The target is an alpha/beta hydrolase from Candidatus Andersenbacteria, possibly a single domain of it: MKLFIALDTNEYNLEKGVTPINLTWKHNGIKDWCSNAKFTRNDIVMGHSIGAAIALIVAEKNPPKELHLYSPSPIFTETVNLPGKNFLRLIGKKRRKEILPIPSVTCSVTVYVGELEHPAMKKTAEIIARKLHAKLVVISGKNHKNILEEIA

The starting binder is an antibody Fv, with a heavy and a light variable domain: VH: QVQLVQSGAEVKKPGASVKVSCKASGYTVNSFPFHWVRQAPGQGLEWMGTIFPKVGDTNYAQKFQGRVSMTRDTSTSTVYMELSSLRYEDTAVYYCARDFRLIYYYDGRLILFNMGYWGQGTLVTVSS VL: QSVLTQPASVSGSPGQSITISCTGTSSDGGGLNFVSWYQQHPGKAPKLMIYENSKRPSGVSSRFSGSKSGNTASLTISGLQAEDEADYYCFSYAKNKEQVFGGGTKLTVL

Computed backbone of the complex, before any changes:
Amino acid sequence: MKLFIALDTNEYNLEKGVTPINLTWKHNGIKDWCSNAKFTRNDIVMGHSIGAAIALIVAEKNPPKELHLYSPSPIFTETVNLPGKNFLRLIGKKRRKEILPIPSVTCSVTVYVGELEHPAMKKTAEIIARKLHAKLVVISGKNHKNILEEIA
Amino acid sequence: QVQLVQSGAEVKKPGASVKVSCKASGYTVNSFPFHWVRQAPGQGLEWMGTIFPKVGDTNYAQKFQGRVSMTRDTSTSTVYMELSSLRYEDTAVYYCARDFRLIYYYDGRLILFNMGYWGQGTLVTVSS
Amino acid sequence: QSVLTQPASVSGSPGQSITISCTGTSSDGGGLNFVSWYQQHPGKAPKLMIYENSKRPSGVSSRFSGSKSGNTASLTISGLQAEDEADYYCFSYAKNKEQVFGGGTKLTVL
């Protein structure tokens, strides 16, 4: 199956045949988000932003067929707050002082980042790709919000 | 959305030079490479060279070494191709093109020529 | 000049599948690497149809598919339609390769 993991997946224009895994602000941080992100070795998994980070964490023990990480959140490279309301409450104040280790995965990984994204996002994508021996794809004219638009 | 708009058609005499411009609308011209491709009447596509606008590095096809110069002006989001010592066989439509994706493999390979954006073309006619 | 060899022309009837080949002629022993395909209608700029051997940009019909085996790349068009009538160019770039575009193939839809 093709699965897409993000916060508020109804805000995305998903292609036919893509099944959303909706992360919500009702969850109690990364642990709960990981518990709701279920996939198998036969799945093609896509994640955006925090959904990409969650997909990667889950993939360590439950590798999918393919893992596609769009603009992964800098929880692996930065201790500073990510933009967004109530994010600190969801991830806990202690995680502000720690950088999460990048998981090792046995599946195929591709990392995507928009040309126009914040430098922290681009640096995070580069570091994850290097650590995982993954391809890094820089997408022309895309920012954090529009990286998944269907435009050639 | 990236759009590439080229300068207008030109008529030149043999031995002259021509400078064709390609203005990118939207964001930065210095993030992605630009390519110049020409097409003589009734002929196929011919790659002339690539410019990497961030530092201004260029890579020219061997056929054009010594006659072609590619430059950029990042303040106007414009790249230029200048071809000197024009000959009759240089009569062609000249296209600028830009990659829509850059693909980096961890082994150091960079995949270029994903030319998703093309200018409208500039006819250069070399005639006496 | 191109070192990528394409047939000068191919033809097919509406609804058929056709394949356009692109064969490298390099003597360095390497196969083709990271092939892209471009469609060009008369008087128009080329359009990217396939990149990275087999990937389609958004907005390109799934009737177009690309593949590569060793020194030969193939563009396959299934369910042939009148608007597919155009010139098609393969392109290959690998570090230290000398030639970049194939000679082009004119597709005629009968």

The site centres on a strand of the target running from K135 to I139, flanked by loop residues such as E115, L116, H133 and S140 and by a neighbouring helix. Residues are numbered sequentially along each chain, without an antibody numbering scheme, and the binder's are marked heavy or light.

CDR-H3 lies alongside the strand, where heavy F100, L102 and Y104 form backbone hydrogen bonds with target S140, V138 and L136, respectively. CDR-H1 meets the patch around target E115, and light E52 forms a salt bridge with target K135.

All structures here are computed, and every effect on binding is a prediction drawn from the modelled interface, not a measurement. Each mutant is built from and compared with the template, the best design up to that point.

## Mutant 1: heavy 100 and 104

Changing F to Y at heavy position 100 and Y to F at heavy position 104 gives a predicted loss. In the template, both residues hydrogen bond to the target through their backbones, and heavy Y104 also rests against target V138. The mutant cannot be placed reliably on the target. Adding one hydroxyl and removing another leaves the backbone groups intact, so the contacts do not explain the loss.

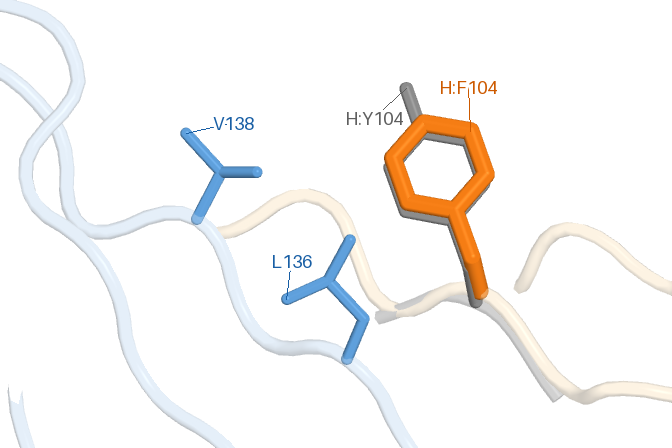
Heavy Y104F near target L136 and V138, with the old side chain in gray, the new one in orange and target residues in blue. Dashes in these pictures mark polar contacts in a single prediction; the discussion ignores those that don't recur across predictions.

## Mutant 2: heavy 102 and light 52

With L to M at heavy position 102 and E to W at light position 52, computed binding goes down. Heavy L102 pairs its backbone with target V138, which methionine could also do. Tryptophan, however, cannot replace the salt bridge from light E52 to target K135. That lost charge is a plausible cause, but the substitutions come together and leave no dependable model of the complex.

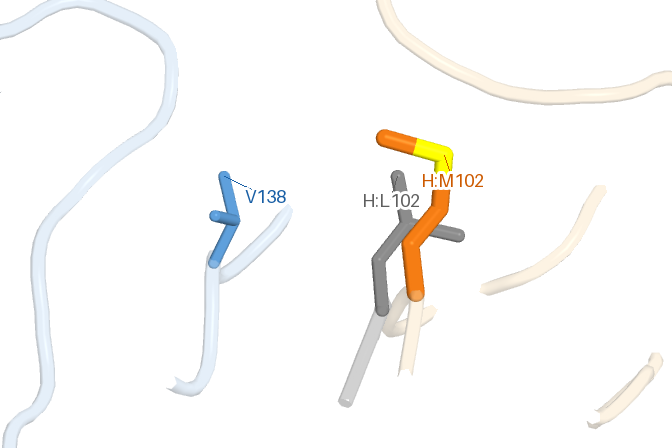
Heavy L102M beside target V138, with the mutant laid onto the template's pose.

## Mutant 3: heavy 32 and 100

The combination of F to L at heavy position 32 and F to N at heavy position 100 is predicted to be damaging. Heavy F32, in CDR-H1, lies against target E115, V138 and S140, while heavy F100 bonds to S140 through its backbone. Leucine keeps a hydrophobic side chain, whereas asparagine puts a small polar group in place of a ring. The mutant's placement is uncertain, and neither substitution can be singled out.

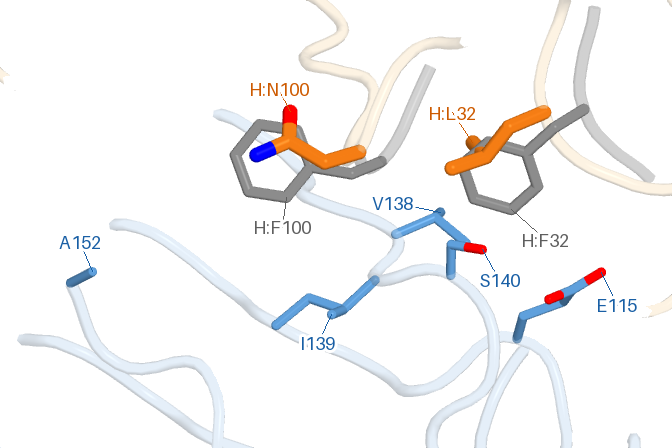
Heavy F32L and F100N, with target E115, V138, I139, S140 and A152.

## Mutant 4: heavy 105

Substituting Y to D at heavy position 105 reduces predicted binding. The tyrosine lies against target K135, and the mutant has no well-defined binding mode. An acid beside a lysine may look attractive, but K135 already has a partner in light E52. The broad ring probably covers the lysine's long aliphatic stem in a way that a short carboxylate cannot.

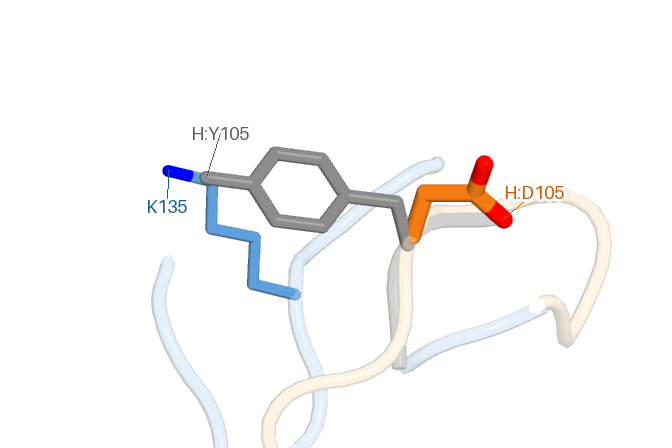
Heavy Y105D next to target K135.

## Mutant 5: heavy 29 and 32

Pairing V to T at heavy position 29 with F to L at heavy position 32 brings a large predicted gain. Heavy L32 touches the same target residues as the phenylalanine: E115, V138 and S140. Position 29 has no consistent target contact before or after, and heavy R98 loses its hydrogen bond to target S140.

These contacts do not account for the gain, though a better-seated CDR-H1 is one possibility. Since F32L is also in mutant 3, the loss there may owe more to F100N. Both substitutions enter the template.

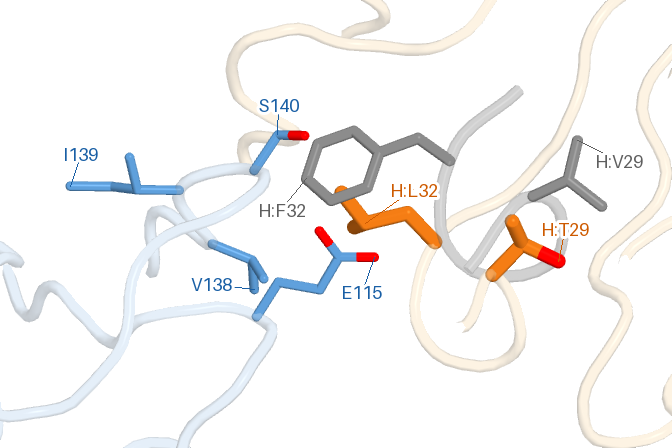
Heavy F32L and V29T, with target E115, V138, I139 and S140.

## Mutant 6: heavy 31 and 117

Computed binding falls sharply with S to N at heavy position 31 and Y to F at heavy position 117. In the template, heavy S31 only grazes target E115 and K122, and heavy Y117, in CDR-H3, just reaches target S140. The mutant yields no trustworthy complex. Such slight contacts do not explain so large an effect, which might instead come from altered loop shapes.

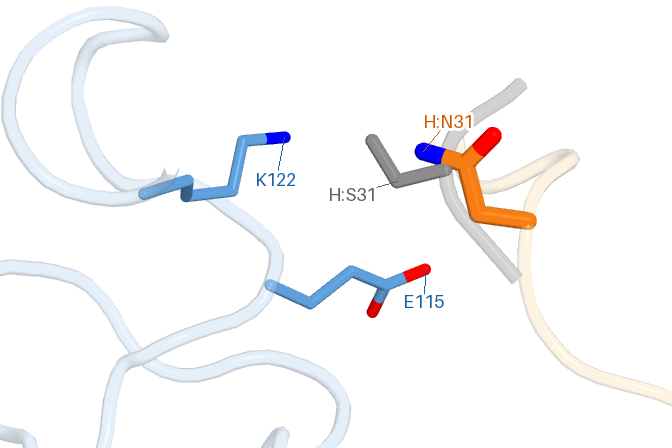
Heavy S31N near target E115 and K122.

## Mutant 7: heavy 101 and 104

R to N at heavy position 101, together with Y to R at heavy position 104, produces a large predicted loss. Heavy R101 lies across target V137, and heavy Y104 against target L136 and V138. No clear pose emerges for the mutant. The pair shortens one side chain and adds a charge beside hydrophobic residues, and either change could weaken the fit along the strand.

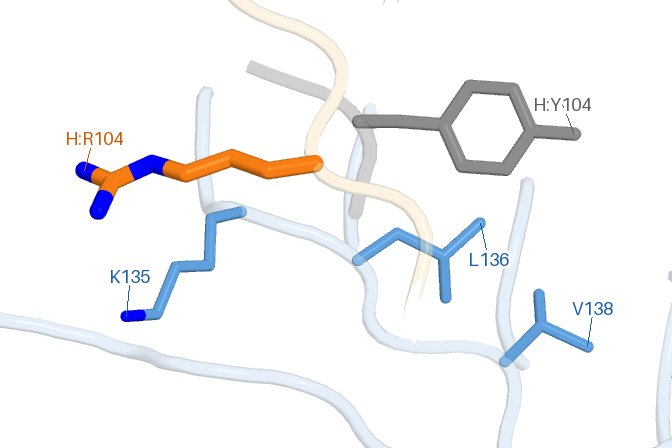
Heavy Y104R with target K135, L136 and V138, the mutant laid onto the template's pose.

## Mutant 8: heavy 104 and 107

Changing Y to F at heavy position 104 and D to E at heavy position 107 is predicted to be very damaging. Heavy Y104 contacts target L136 and V138, while heavy D107 hydrogen bonds to target H133. Glutamate's extra length might misplace that bond, but the mutant's pose is too uncertain to tell. Y104F has now appeared in two losses, neither time alone.

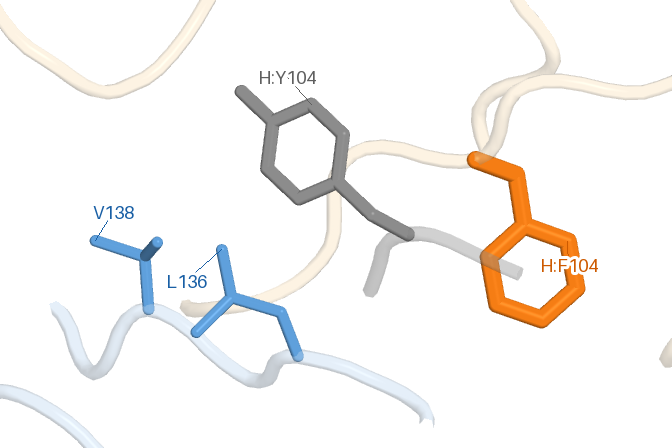
Heavy Y104F with target L136 and V138, the mutant laid onto the template's pose.

## Mutant 9: heavy 104

Y to I at heavy position 104 is predicted to be advantageous. Isoleucine keeps the backbone hydrogen bond and side-chain contact with target L136, but gives up target V138. Meanwhile, heavy Y106 gains contacts with target A129, R130 and L136.

Neither the ring nor the hydroxyl is therefore needed at 104. Isoleucine is branched at its beta carbon and suits strand geometry, and its smaller size may let heavy Y106 settle against the helix. This mutant becomes the template.

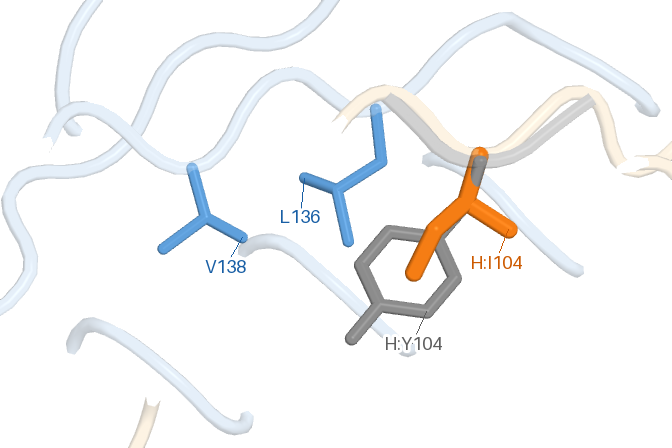
Heavy Y104I beside target L136 and V138.

## Mutant 10: heavy 32 and 106

Predicted binding is greatly reduced by L to W at heavy position 32 and Y to K at heavy position 106. Heavy L32 fits against target E115, V138 and S140. Heavy Y106 touches target A129, R130, H133 and L136, and pairs its backbone with A134. The mutant finds no convincing position. Tryptophan may be too bulky, while lysine removes a ring and brings positive charge near R130, so either could be responsible.

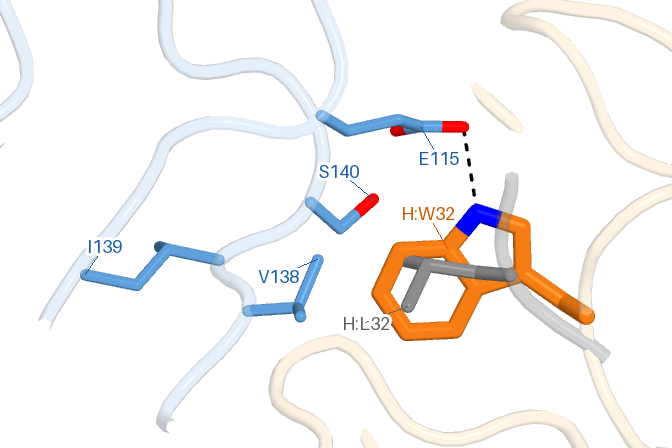
Heavy L32W with target E115, V138, I139 and S140.

## Mutant 11: light 99

Q to S at light position 99 leaves predicted binding essentially unchanged. Neither side chain at this CDR-L3 position keeps in contact with the target. Heavy Y106 loses its contacts with target A129 and L136 at no evident cost, a caution against leaning too hard on those contacts as an explanation. The template keeps its glutamine.

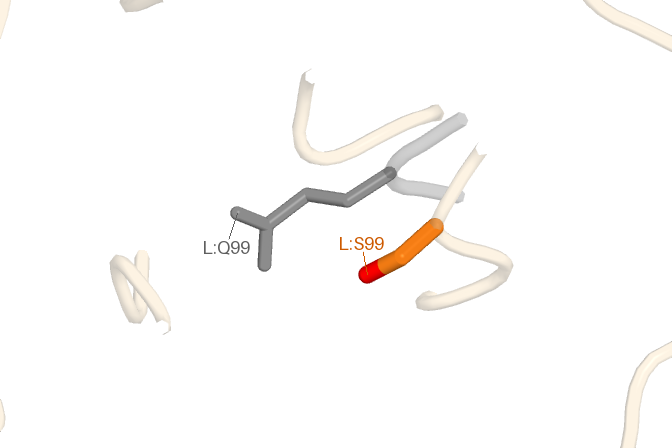
Light Q99S, with no target residue close enough to be drawn.

## Mutant 12: heavy 27 and light 57

With Y to R at heavy position 27 and P to A at light position 57, computed binding goes up. Heavy R27, in CDR-H1, keeps the tyrosine's contact with target L116 but not with G141. Light position 57, in CDR-L2, makes no lasting target contact in either form.

Elsewhere, heavy T28 gains a hydrogen bond to target E115, and heavy R101 reaches target I139. A small repositioning of the loops may underlie the gain, though the credit cannot be divided. Both substitutions are carried forward.

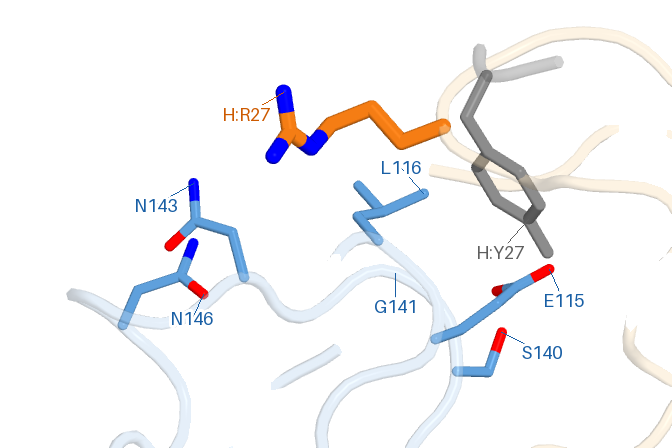
Heavy Y27R with target E115, L116, S140, G141, N143 and N146.

## Mutant 13: heavy 31 and 101

A large predicted loss follows S to V at heavy position 31 and R to S at heavy position 101. Heavy S31 only brushes target E115 and K122, but heavy R101 stretches over target V137 and I139 and forms a salt bridge with E150. The mutant has no reliable pose. Serine lacks arginine's reach and charge, making R101S the likelier cause, although S31V may contribute.

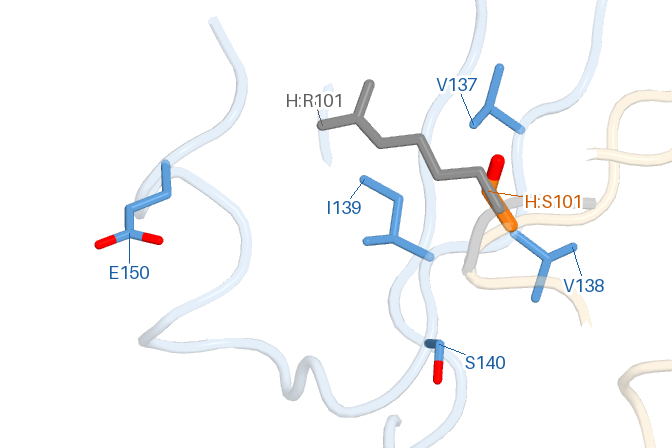
Heavy R101S with target V137, V138, I139, S140 and E150.

## Mutant 14: heavy 101

On its own, R to E at heavy position 101 sends computed binding steeply down. The arginine's contacts with target V137, I139 and E150 give way to an uncertain complex. Glutamate would face E150 with a like charge and offer less hydrocarbon to the strand. With the asparagine and serine mutants, this suggests a need for both length and positive charge.

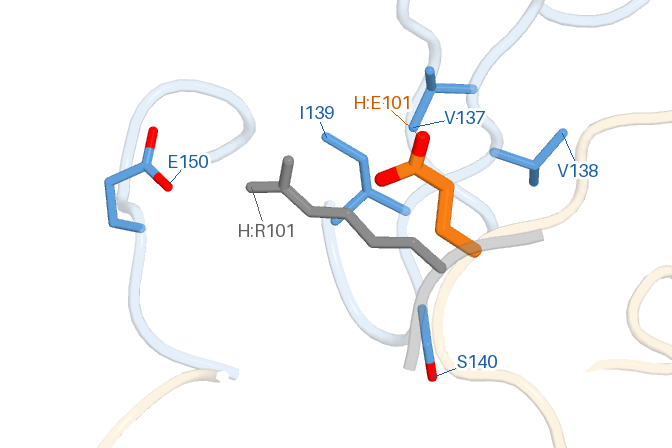
Heavy R101E with target V137, V138, I139, S140 and E150, the mutant laid onto the template's pose.

## Mutant 15: heavy 32

L to N at heavy position 32 is predicted to be highly damaging. Asparagine forms a hydrogen bond to target S140 but loses leucine's snug fit against E115, V138 and S140. The binder shifts, heavy R101 leaves target I139, and heavy Y106 loses its backbone bond to target A134. The two side chains are similar in size, so nonpolar character appears to matter more here than a new hydrogen bond.

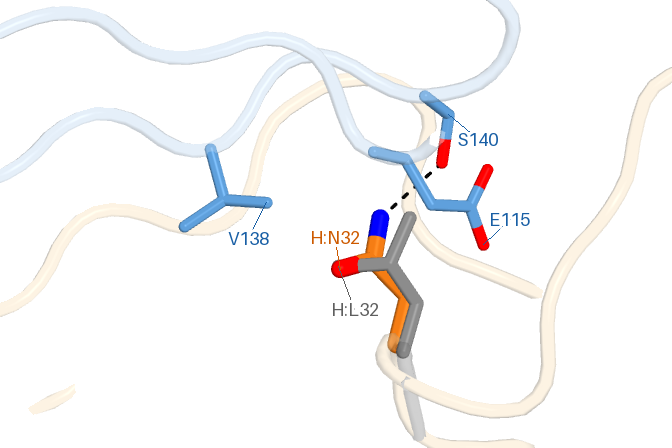
Heavy L32N with target E115, V138 and S140.

## The final design

The best design overall is mutant 12, carrying heavy Y27R, V29T, F32L and Y104I and light P57A: VH: QVQLVQSGAEVKKPGASVKVSCKASGRTTNSLPFHWVRQAPGQGLEWMGTIFPKVGDTNYAQKFQGRVSMTRDTSTSTVYMELSSLRYEDTAVYYCARDFRLIIYYDGRLILFNMGYWGQGTLVTVSS VL: QSVLTQPASVSGSPGQSITISCTGTSSDGGGLNFVSWYQQHPGKAPKLMIYENSKRASGVSSRFSGSKSGNTASLTISGLQAEDEADYYCFSYAKNKEQVFGGGTKLTVL

Its predicted binding is greatly improved over the start, and its interface is modelled with confidence. In this complex, heavy T29 joins T28 in hydrogen bonding to target E115.

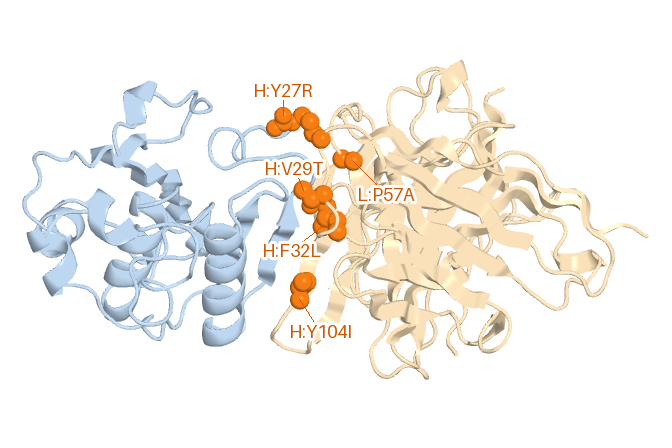
The whole final complex, with the target in pale blue, the binder in pale orange and side chains that differ from the start as orange spheres.

## What this target wants

The predictions favor a CDR-H3 that pairs with the target's strand, with the backbones of heavy 100, 102, 104 and 106 bonding to target S140, V138, L136 and A134. Single substitutions support a long, positive side chain at heavy 101, a compact hydrophobic one at 104, a ring at 105 and a nonpolar residue such as leucine at 32. They argue against acids at heavy 101 and 105, and against asparagine at 32.

Evidence from paired substitutions is weaker. It favors keeping heavy F100, Y106 and D107, a small residue at heavy 31, threonine at heavy 29 near target E115, and light E52 opposite target K135. Above all, the predictions favor keeping the target's hydrophobic strand covered and its neighbouring charges matched, without trading that fit for an isolated polar contact.